# A helical minibinder against a Bradyrhizobium DUF1330 protein

The starting design is a 93-residue minibinder that rests its first and third helices against a DUF1330 domain-containing protein from Bradyrhizobium. All structures and effects described here come from a computer model's assessment of the interface, not from measurement.

Target sequence: MPKAYWIVHVTVHNEARYPEYLAAAMPVFEKYGANFIVRNGPYEVVEGATRQRNFVIEFKDRTTAMKCYTCADYQAAKAIRQKYSDGDFVIIDGPE

Starting design: SVEEEEERLERLMEELVRVRRELEEALEKEDDKEKVRELARRYRGIIEEQKRRISRLPPKQAKKYRYMLAWFLMMSGGSSERLLRRAEEYIRR

Computed backbone of the complex, before any changes:
């Protein structure tokens, strides 16, 4: 089974409060074995556009990546996230 | 009360965001070493004050605020360690 990834682009409107989301979400990420392989590092846009913050989060497979997103604990964290930010979230398979 | 400490931590986080922005702007300009030195000192001071106050909270709340601070320091457009190192390097030039 291939690994799977959350590819995430976020615009944060309230930087002081956004950590509330991260505090709520991190225990869920830990539970599902999430590995932050890109953690909002410095970047350069070489073509097109992206958002303020950019992440790639690795999971052991698509089922695990989807369960992390759909579980009640993450959906509660998402409600917090949406108060302080707008984002694009894609869950995608890696290569076999 | 725990509620009063939480409000104080929120205000410290707002100040930390503001000071970080000012430090980044001062480092972009590279025209005032004393301002960078002052902002870096203030940035470190706010972090240490938050750590002190968090350590006095009940375990559940302390864990929440410890996560919040750790992620801010690591994930706010590059780590705070990298930002402070850049400030130190500029001051020494």
């Amino acid at each position: 089974m291939p690994k799977a990834y959350w590819i995430v682009h976020v615009t944060v409107h309230n930087e002081a409060r956004y950590p509330e989301y991260l505090a709520a979400a991190m225990p869920v990420f830990e539970k599902y074995g999430a590995n932050f392989i890109v953690r909002n590092g410095p970047y350069e846009v070489v073509e097109g556009a992206t958002r303020q913050r950019n992440f790639v989060i690795e999971f052991k497979d698509r089922t695990t990546a989807m369960k992390c997103y759909t579980c009640a604990d993450y959906q509660a964290a998402k409600a917090i996230r949406q108060k302080y930010s707008d984002g694009d979230f894609v869950i995608i398979d890696g290569p076999e | 009360s725990v509620e009063e400490e939480e409000e104080r931590l929120e205000r410290l986080m707002e100040e930390l965001v503001r000071v970080r922005r000012e430090l980044e702007e001062a480092l972009e300009k590279e025209d005032d070493k004393e301002k960078v030195r002052e902002l870096a000192r203030r940035y470190r001071g706010i972090i240490e004050e938050q750590k002190r106050r968090i350590s006095r909270l009940p375990p559940k709340q302390a864990k929440k605020y410890r996560y919040m601070l750790a992620w801010f320091l690591m994930m706010s457009g590059g780590s705070s360690e990298r930002l402070l190192r850049r400030a130190e390097e500029y001051i020494r030039r």

On binder helix 1, Glu10 forms a salt bridge with target Arg17, while Met13, Glu14 and Val17 gather around Ala16 in a target loop. Helix 3 lays Tyr67, Met68, Trp71 and Phe72 along the target helix that carries Pro19, Glu20, Leu22, Ala23 and Met26. Further on, binder Met75 reaches the target's strands, and the binder loop that follows passes target Asn40. Each mutant is built on the running best and compared with it.

## Helix 3 and the loop beyond it

The first mutant combines M75R and S76A. Binder Met75 lies against target Phe36, Arg39 and Phe55 and makes a backbone hydrogen bond to Asn40, while binder Ser76 only grazes target Asn40 and Arg53. Predicted affinity decreases sharply, and the model cannot place the binder with confidence. Arginine probably sits poorly among aromatic rings and close to two target arginines, although the swaps cannot be judged separately.

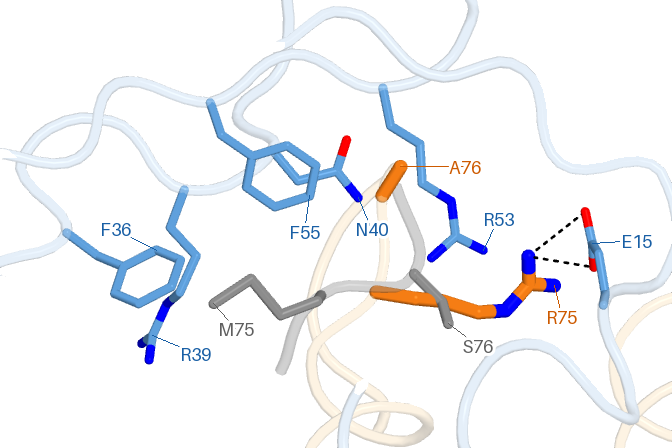
M75R and S76A near target Phe36, Arg39, Asn40, Arg53 and Phe55, with old side chains in gray, new ones in orange and target residues in blue. In every panel, a dashed line is a polar contact in that particular model; the discussion ignores those that don't recur across predictions.

Next come M68H and G78D. Binder Met68 covers target Pro19 and Glu20, and Gly78, in the binder loop, brushes target Asn40. The result is a large predicted loss, with no reliable arrangement of the complex to inspect. Histidine may fit the proline surface less well than flexible methionine, or the loop may be strained without its glycine.

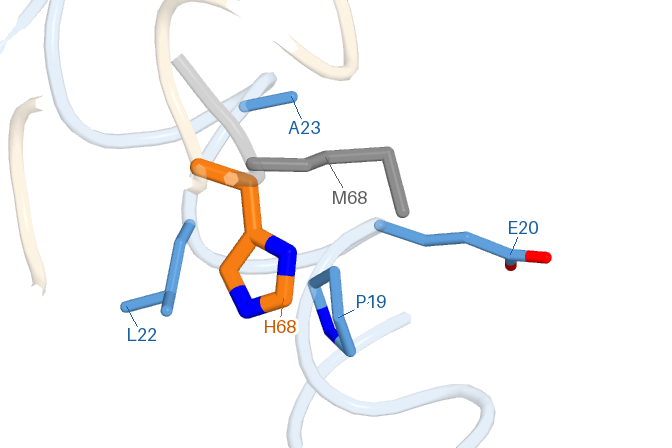
M68H beside target Pro19, Glu20, Leu22 and Ala23.

## Helix 1 around target Ala16 and Arg17

Another mutant pairs V17I with G78P, changing the binder valine that rests on target Glu15 and Ala16 and the glycine near target Asn40. It scores below the starting design, and its position on the target is uncertain. The extra carbon of isoleucine could crowd a close fit, and proline could restrict the binder loop.

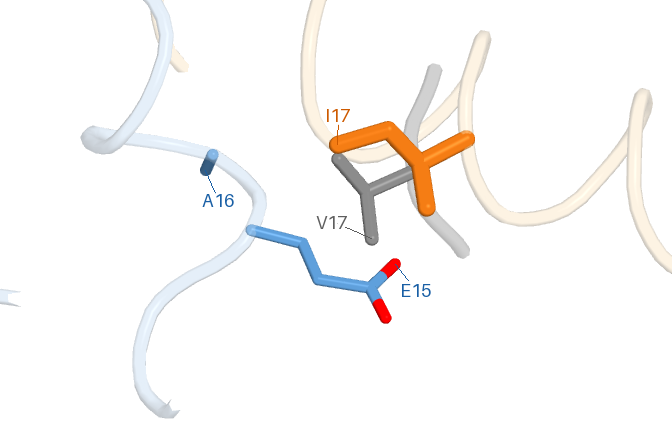
V17I beside target Glu15 and Ala16.

M13V and G78H replace the binder methionine that touches target Ala16, together with the same loop glycine. The modelled interaction gets weaker, again without a trustworthy placement. Valine is shorter than methionine and less at home in a helix, but this is also the third mutant to lose Gly78, so the losses may share a cause.

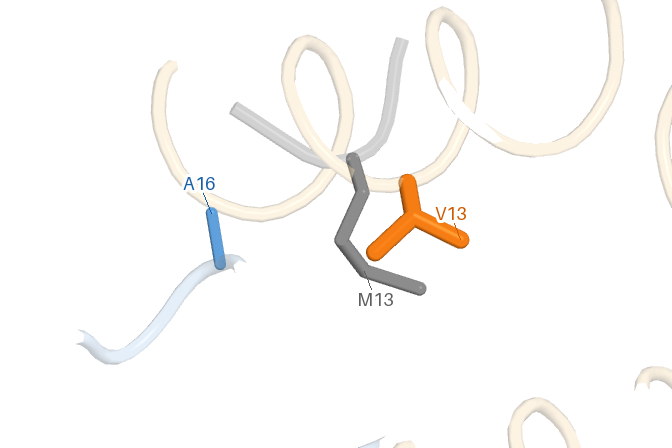
M13V next to target Ala16.

The single swap E10Q takes the charge off the binder glutamate that pairs with target Arg17. Predicted affinity increases, and this mutant becomes the running best. Gln10 lies against the arginine without a salt bridge, and elsewhere binder Tyr67 loses contact with target Met26. These contacts do not explain the gain. Possibly a neutral amide is cheaper to pull out of water than a carboxylate, which would offset the lost charge pair.

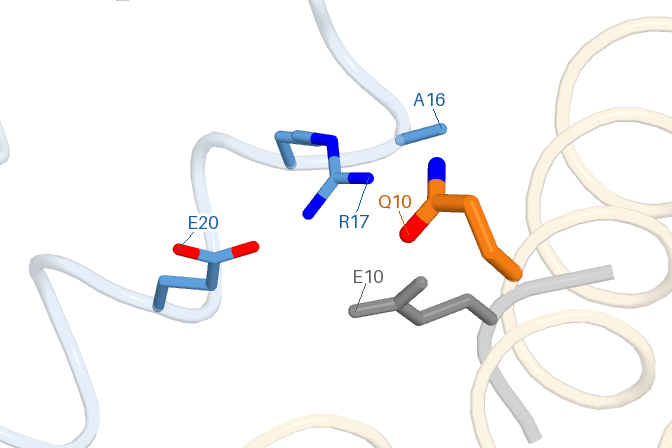
E10Q with target Ala16, Arg17 and Glu20.

## Nonpolar contacts on both helices

With Gln10 carried forward, M68K puts lysine in place of the binder methionine over target Pro19 and Glu20. The swap is expected to reduce affinity. Lys68 keeps both partners and adds target Ala23, binder Tyr67 picks up target Met26 and a hydrogen bond to Glu30, and binder Trp71 reaches target Phe36. The extra contacts would suggest a gain, so the likely cost is holding a charged group against a partly nonpolar patch, even with a glutamate nearby.

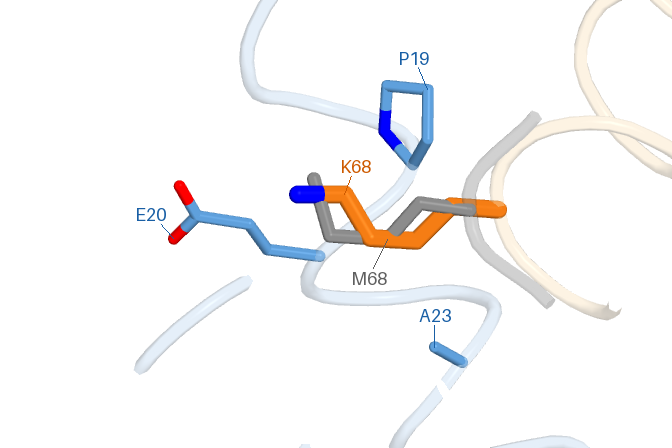
M68K with target Pro19, Glu20 and Ala23.

V17A trims the binder side chain that sits on target Glu15 and Ala16. This mutant scores far below the running best, and the model finds no convincing way to dock it. Since nothing else changes, the two methyl groups of valine appear to supply packing that helps seat helix 1.

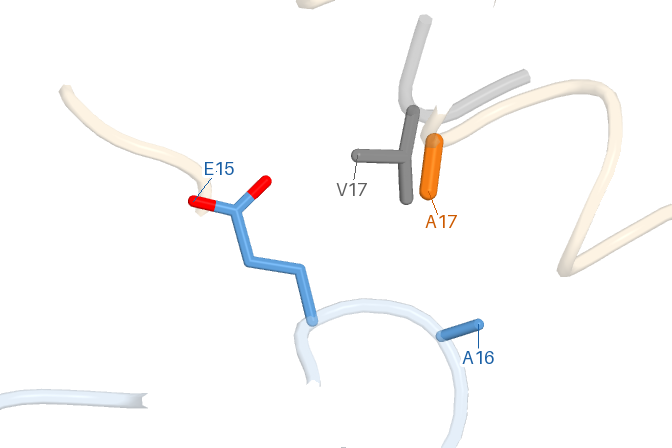
V17A opposite target Glu15 and Ala16.

M75S and S76Y are made together. In the running best, binder Met75 contacts target Leu22, Phe36, Arg39 and Phe55, while binder Ser76 skims target Asn40 and Arg53. Predicted affinity decreases. Ser75 keeps the backbone hydrogen bond to target Asn40 but loses all of that packing, and Tyr76 makes only a glancing contact with the same asparagine. Leaving the nonpolar patch uncovered is the likeliest cause, though the tyrosine may contribute.

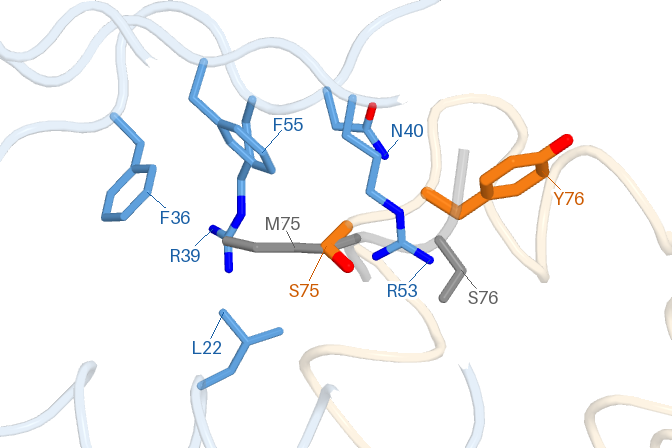
M75S and S76Y among target Leu22, Phe36, Arg39, Asn40, Arg53 and Phe55.

## Along the target helix

E14K and Y67E alter both binder helices, at a glutamate touching target Ala16 and a tyrosine resting on target Ala23. The modelled interaction gets much weaker, and no dependable contacts can be read. A carboxylate is a poor partner for an alanine methyl group, but the charge reversal on helix 1 could matter as well.

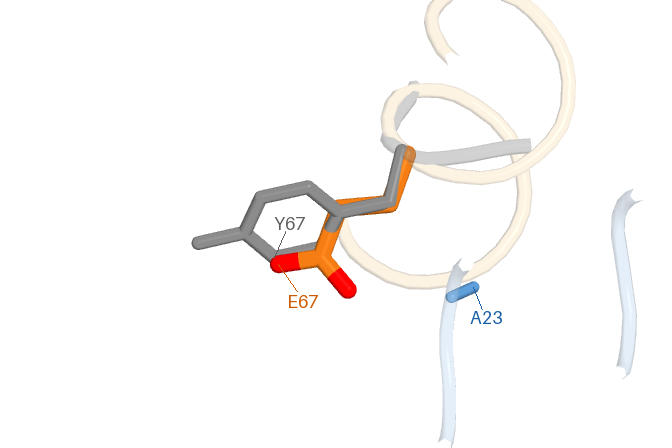
Y67E near target Ala23, with the mutant laid onto the pose of the earlier design.

The next pair is Q10D and K64S. Binder Gln10 leans on target Arg17, whereas binder Lys64 hardly reaches target Ala23. Predicted affinity falls steeply, and the binder has no well-defined seat. The short acid, the missing lysine or both could be responsible.

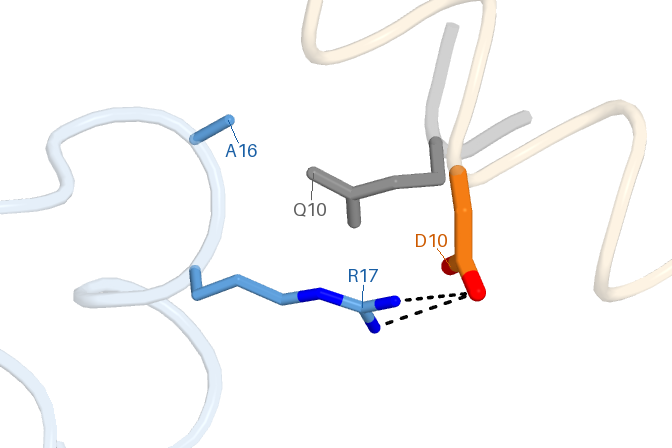
Q10D beside target Ala16 and Arg17.

Y67F removes just the hydroxyl from the binder ring that lies on target Ala23. The outcome is a predicted loss. Phe67 touches target Leu22 and Met26 as well as Ala23, so lost packing is no explanation. The hydroxyl, which bonds to target Glu30 in the starting design, may help an aromatic ring suit this position.

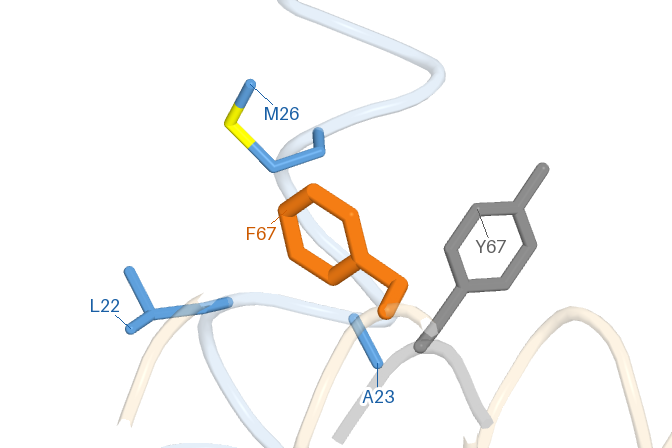
Y67F with target Leu22, Ala23 and Met26.

E14V and F72L change the binder glutamate beside target Ala16 and the binder phenylalanine on target Pro19. Together they are expected to reduce affinity greatly, and the model no longer settles on a clear complex. Aromatic rings stack well on proline, and leucine may be unable to reproduce that fit. Valine could also unsettle helix 1, so the cause remains open.

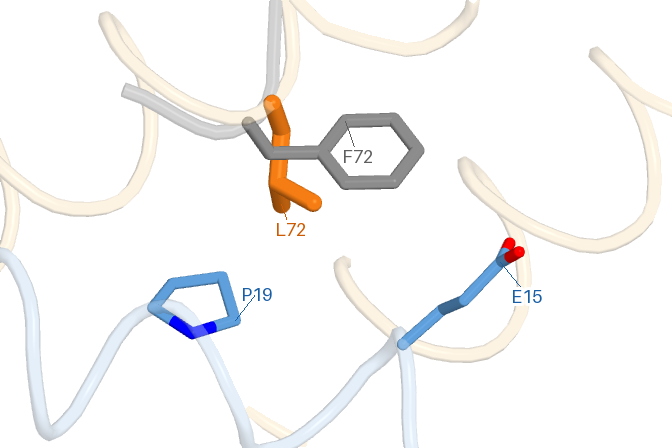
F72L near target Glu15 and Pro19.

Q10D is now made alone, replacing the binder glutamine against target Arg17. It scores below the running best, even though Asp10 forms a salt bridge with the arginine. Both acids tried here make that bridge and both trail glutamine, which suggests that neutral packing suits the site better. The loss is smaller than with Q10D and K64S together, implying that removing binder Lys64 adds a cost in that pair.

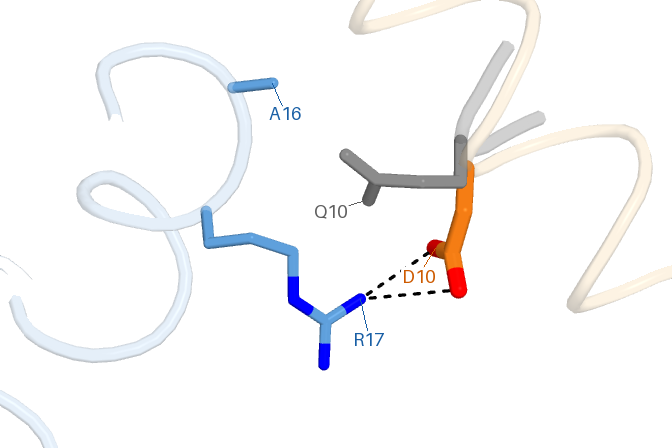
Q10D as a single swap, with target Ala16 and Arg17.

Y67L and A70K both fall on binder helix 3, where Tyr67 contacts target Ala23 and Ala70 has no consistent partner on the target. The predicted gain is large, and both swaps join Gln10 in the running best. Leu67 stays on target Ala23, Lys70 makes no lasting target contact, and binder Met75 now also reaches target Met26. Leucine may let the helices nestle more closely, while lysine may favor the binder's own helix or surface charge. Neither swap is tested alone, so the credit belongs to the pair.

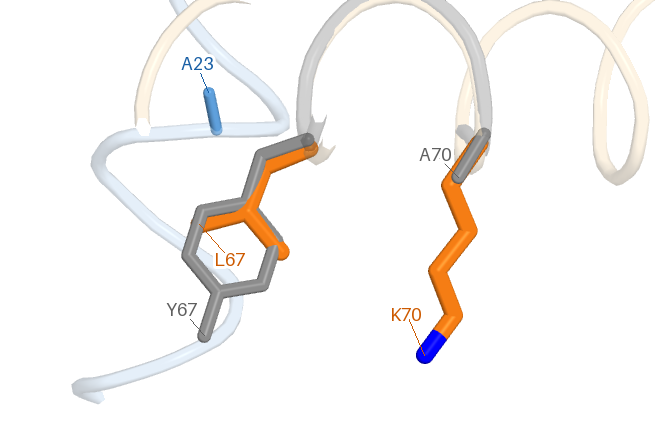
Y67L and A70K with target Ala23.

## Around target Glu15 and Pro19

On this background, M68K is combined with S76Y. Binder Met68 still covers target Pro19 and Glu20, and binder Ser76 lightly touches target Asn40 and Arg53. The modelled interaction gets far weaker. Lys68 retains the methionine's partners, while Tyr76 lies against target Glu15 and Arg53 and hydrogen bonds to the glutamate, so the contacts alone do not account for the loss. Lysine probably carries the same penalty as before. Tyrosine may add to it, but the changed background prevents a clean comparison.

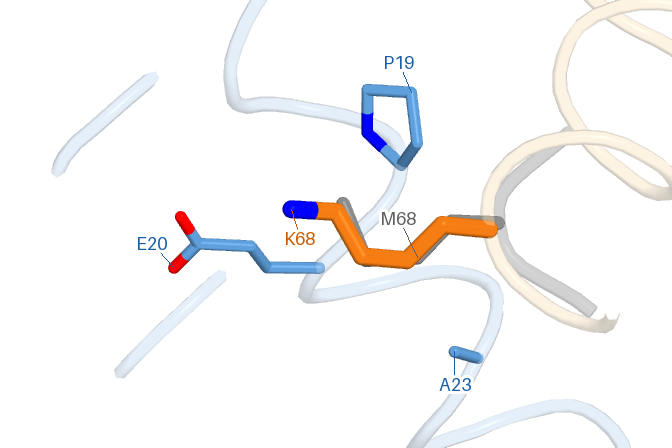
M68K beside target Pro19, Glu20 and Ala23.

V17A is then made in the present running best, where the binder valine again meets target Glu15 and Ala16. Predicted affinity decreases. Ala17 scarcely reaches either residue, and a new backbone hydrogen bond from binder Met75 to target Arg53 does not make up the difference. Losses on two backgrounds suggest that alanine is too small for this site.

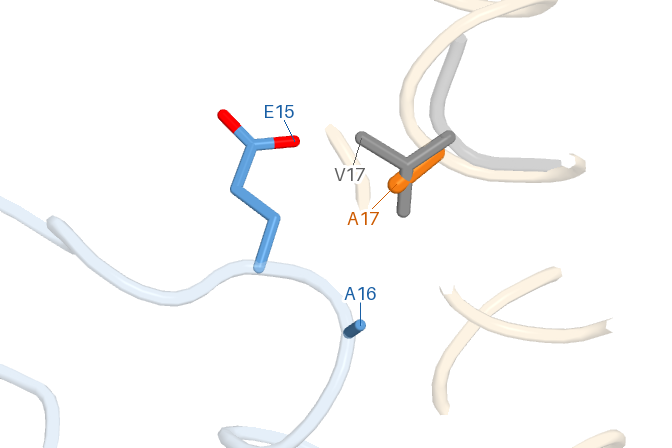
V17A next to target Glu15 and Ala16.

## The interface as a whole

The best design overall carries E10Q, Y67L and A70K. It scores far above the starting design, and its interface is predicted with confidence.

Final design: SVEEEEERLQRLMEELVRVRRELEEALEKEDDKEKVRELARRYRGIIEEQKRRISRLPPKQAKKYRLMLKWFLMMSGGSSERLLRRAEEYIRR

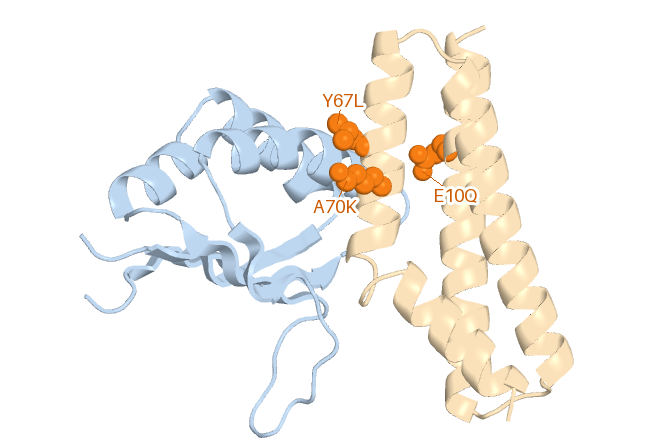
The final complex, with the target in pale blue, the binder in pale orange and the side chains that differ from the start as orange spheres.

The predictions favor a largely nonpolar face on binder helix 3. Met68 and Phe72 cover target Pro19, and Trp71, which is never varied, lies on target Leu22 and Met26. Binder Met75 supplies a long, uncharged side chain that spans target Leu22, Met26, Phe36 and Arg39. Opposite target Ala23, the preferred arrangement is leucine at binder position 67, accompanied by lysine at 70.

On helix 1, the predictions favor neutral Gln10 against target Arg17 and a valine-sized residue at position 17 against target Glu15 and Ala16. Binder Met13, Glu14 and Lys64 seem worth keeping, as does Gly78, whose backbone hydrogen bonds to that of target Asn40 in the final design. The evidence for these four, as for Phe72 and Met75, comes only from paired swaps.

The choices to avoid in the binder are an acid at position 10, alanine at 17, phenylalanine at 67 and lysine at 68, and less certainly a charged or short polar residue at 75. An added salt bridge or extra contacts are a poor guide on this target, since several mutants gain them and still lose predicted affinity.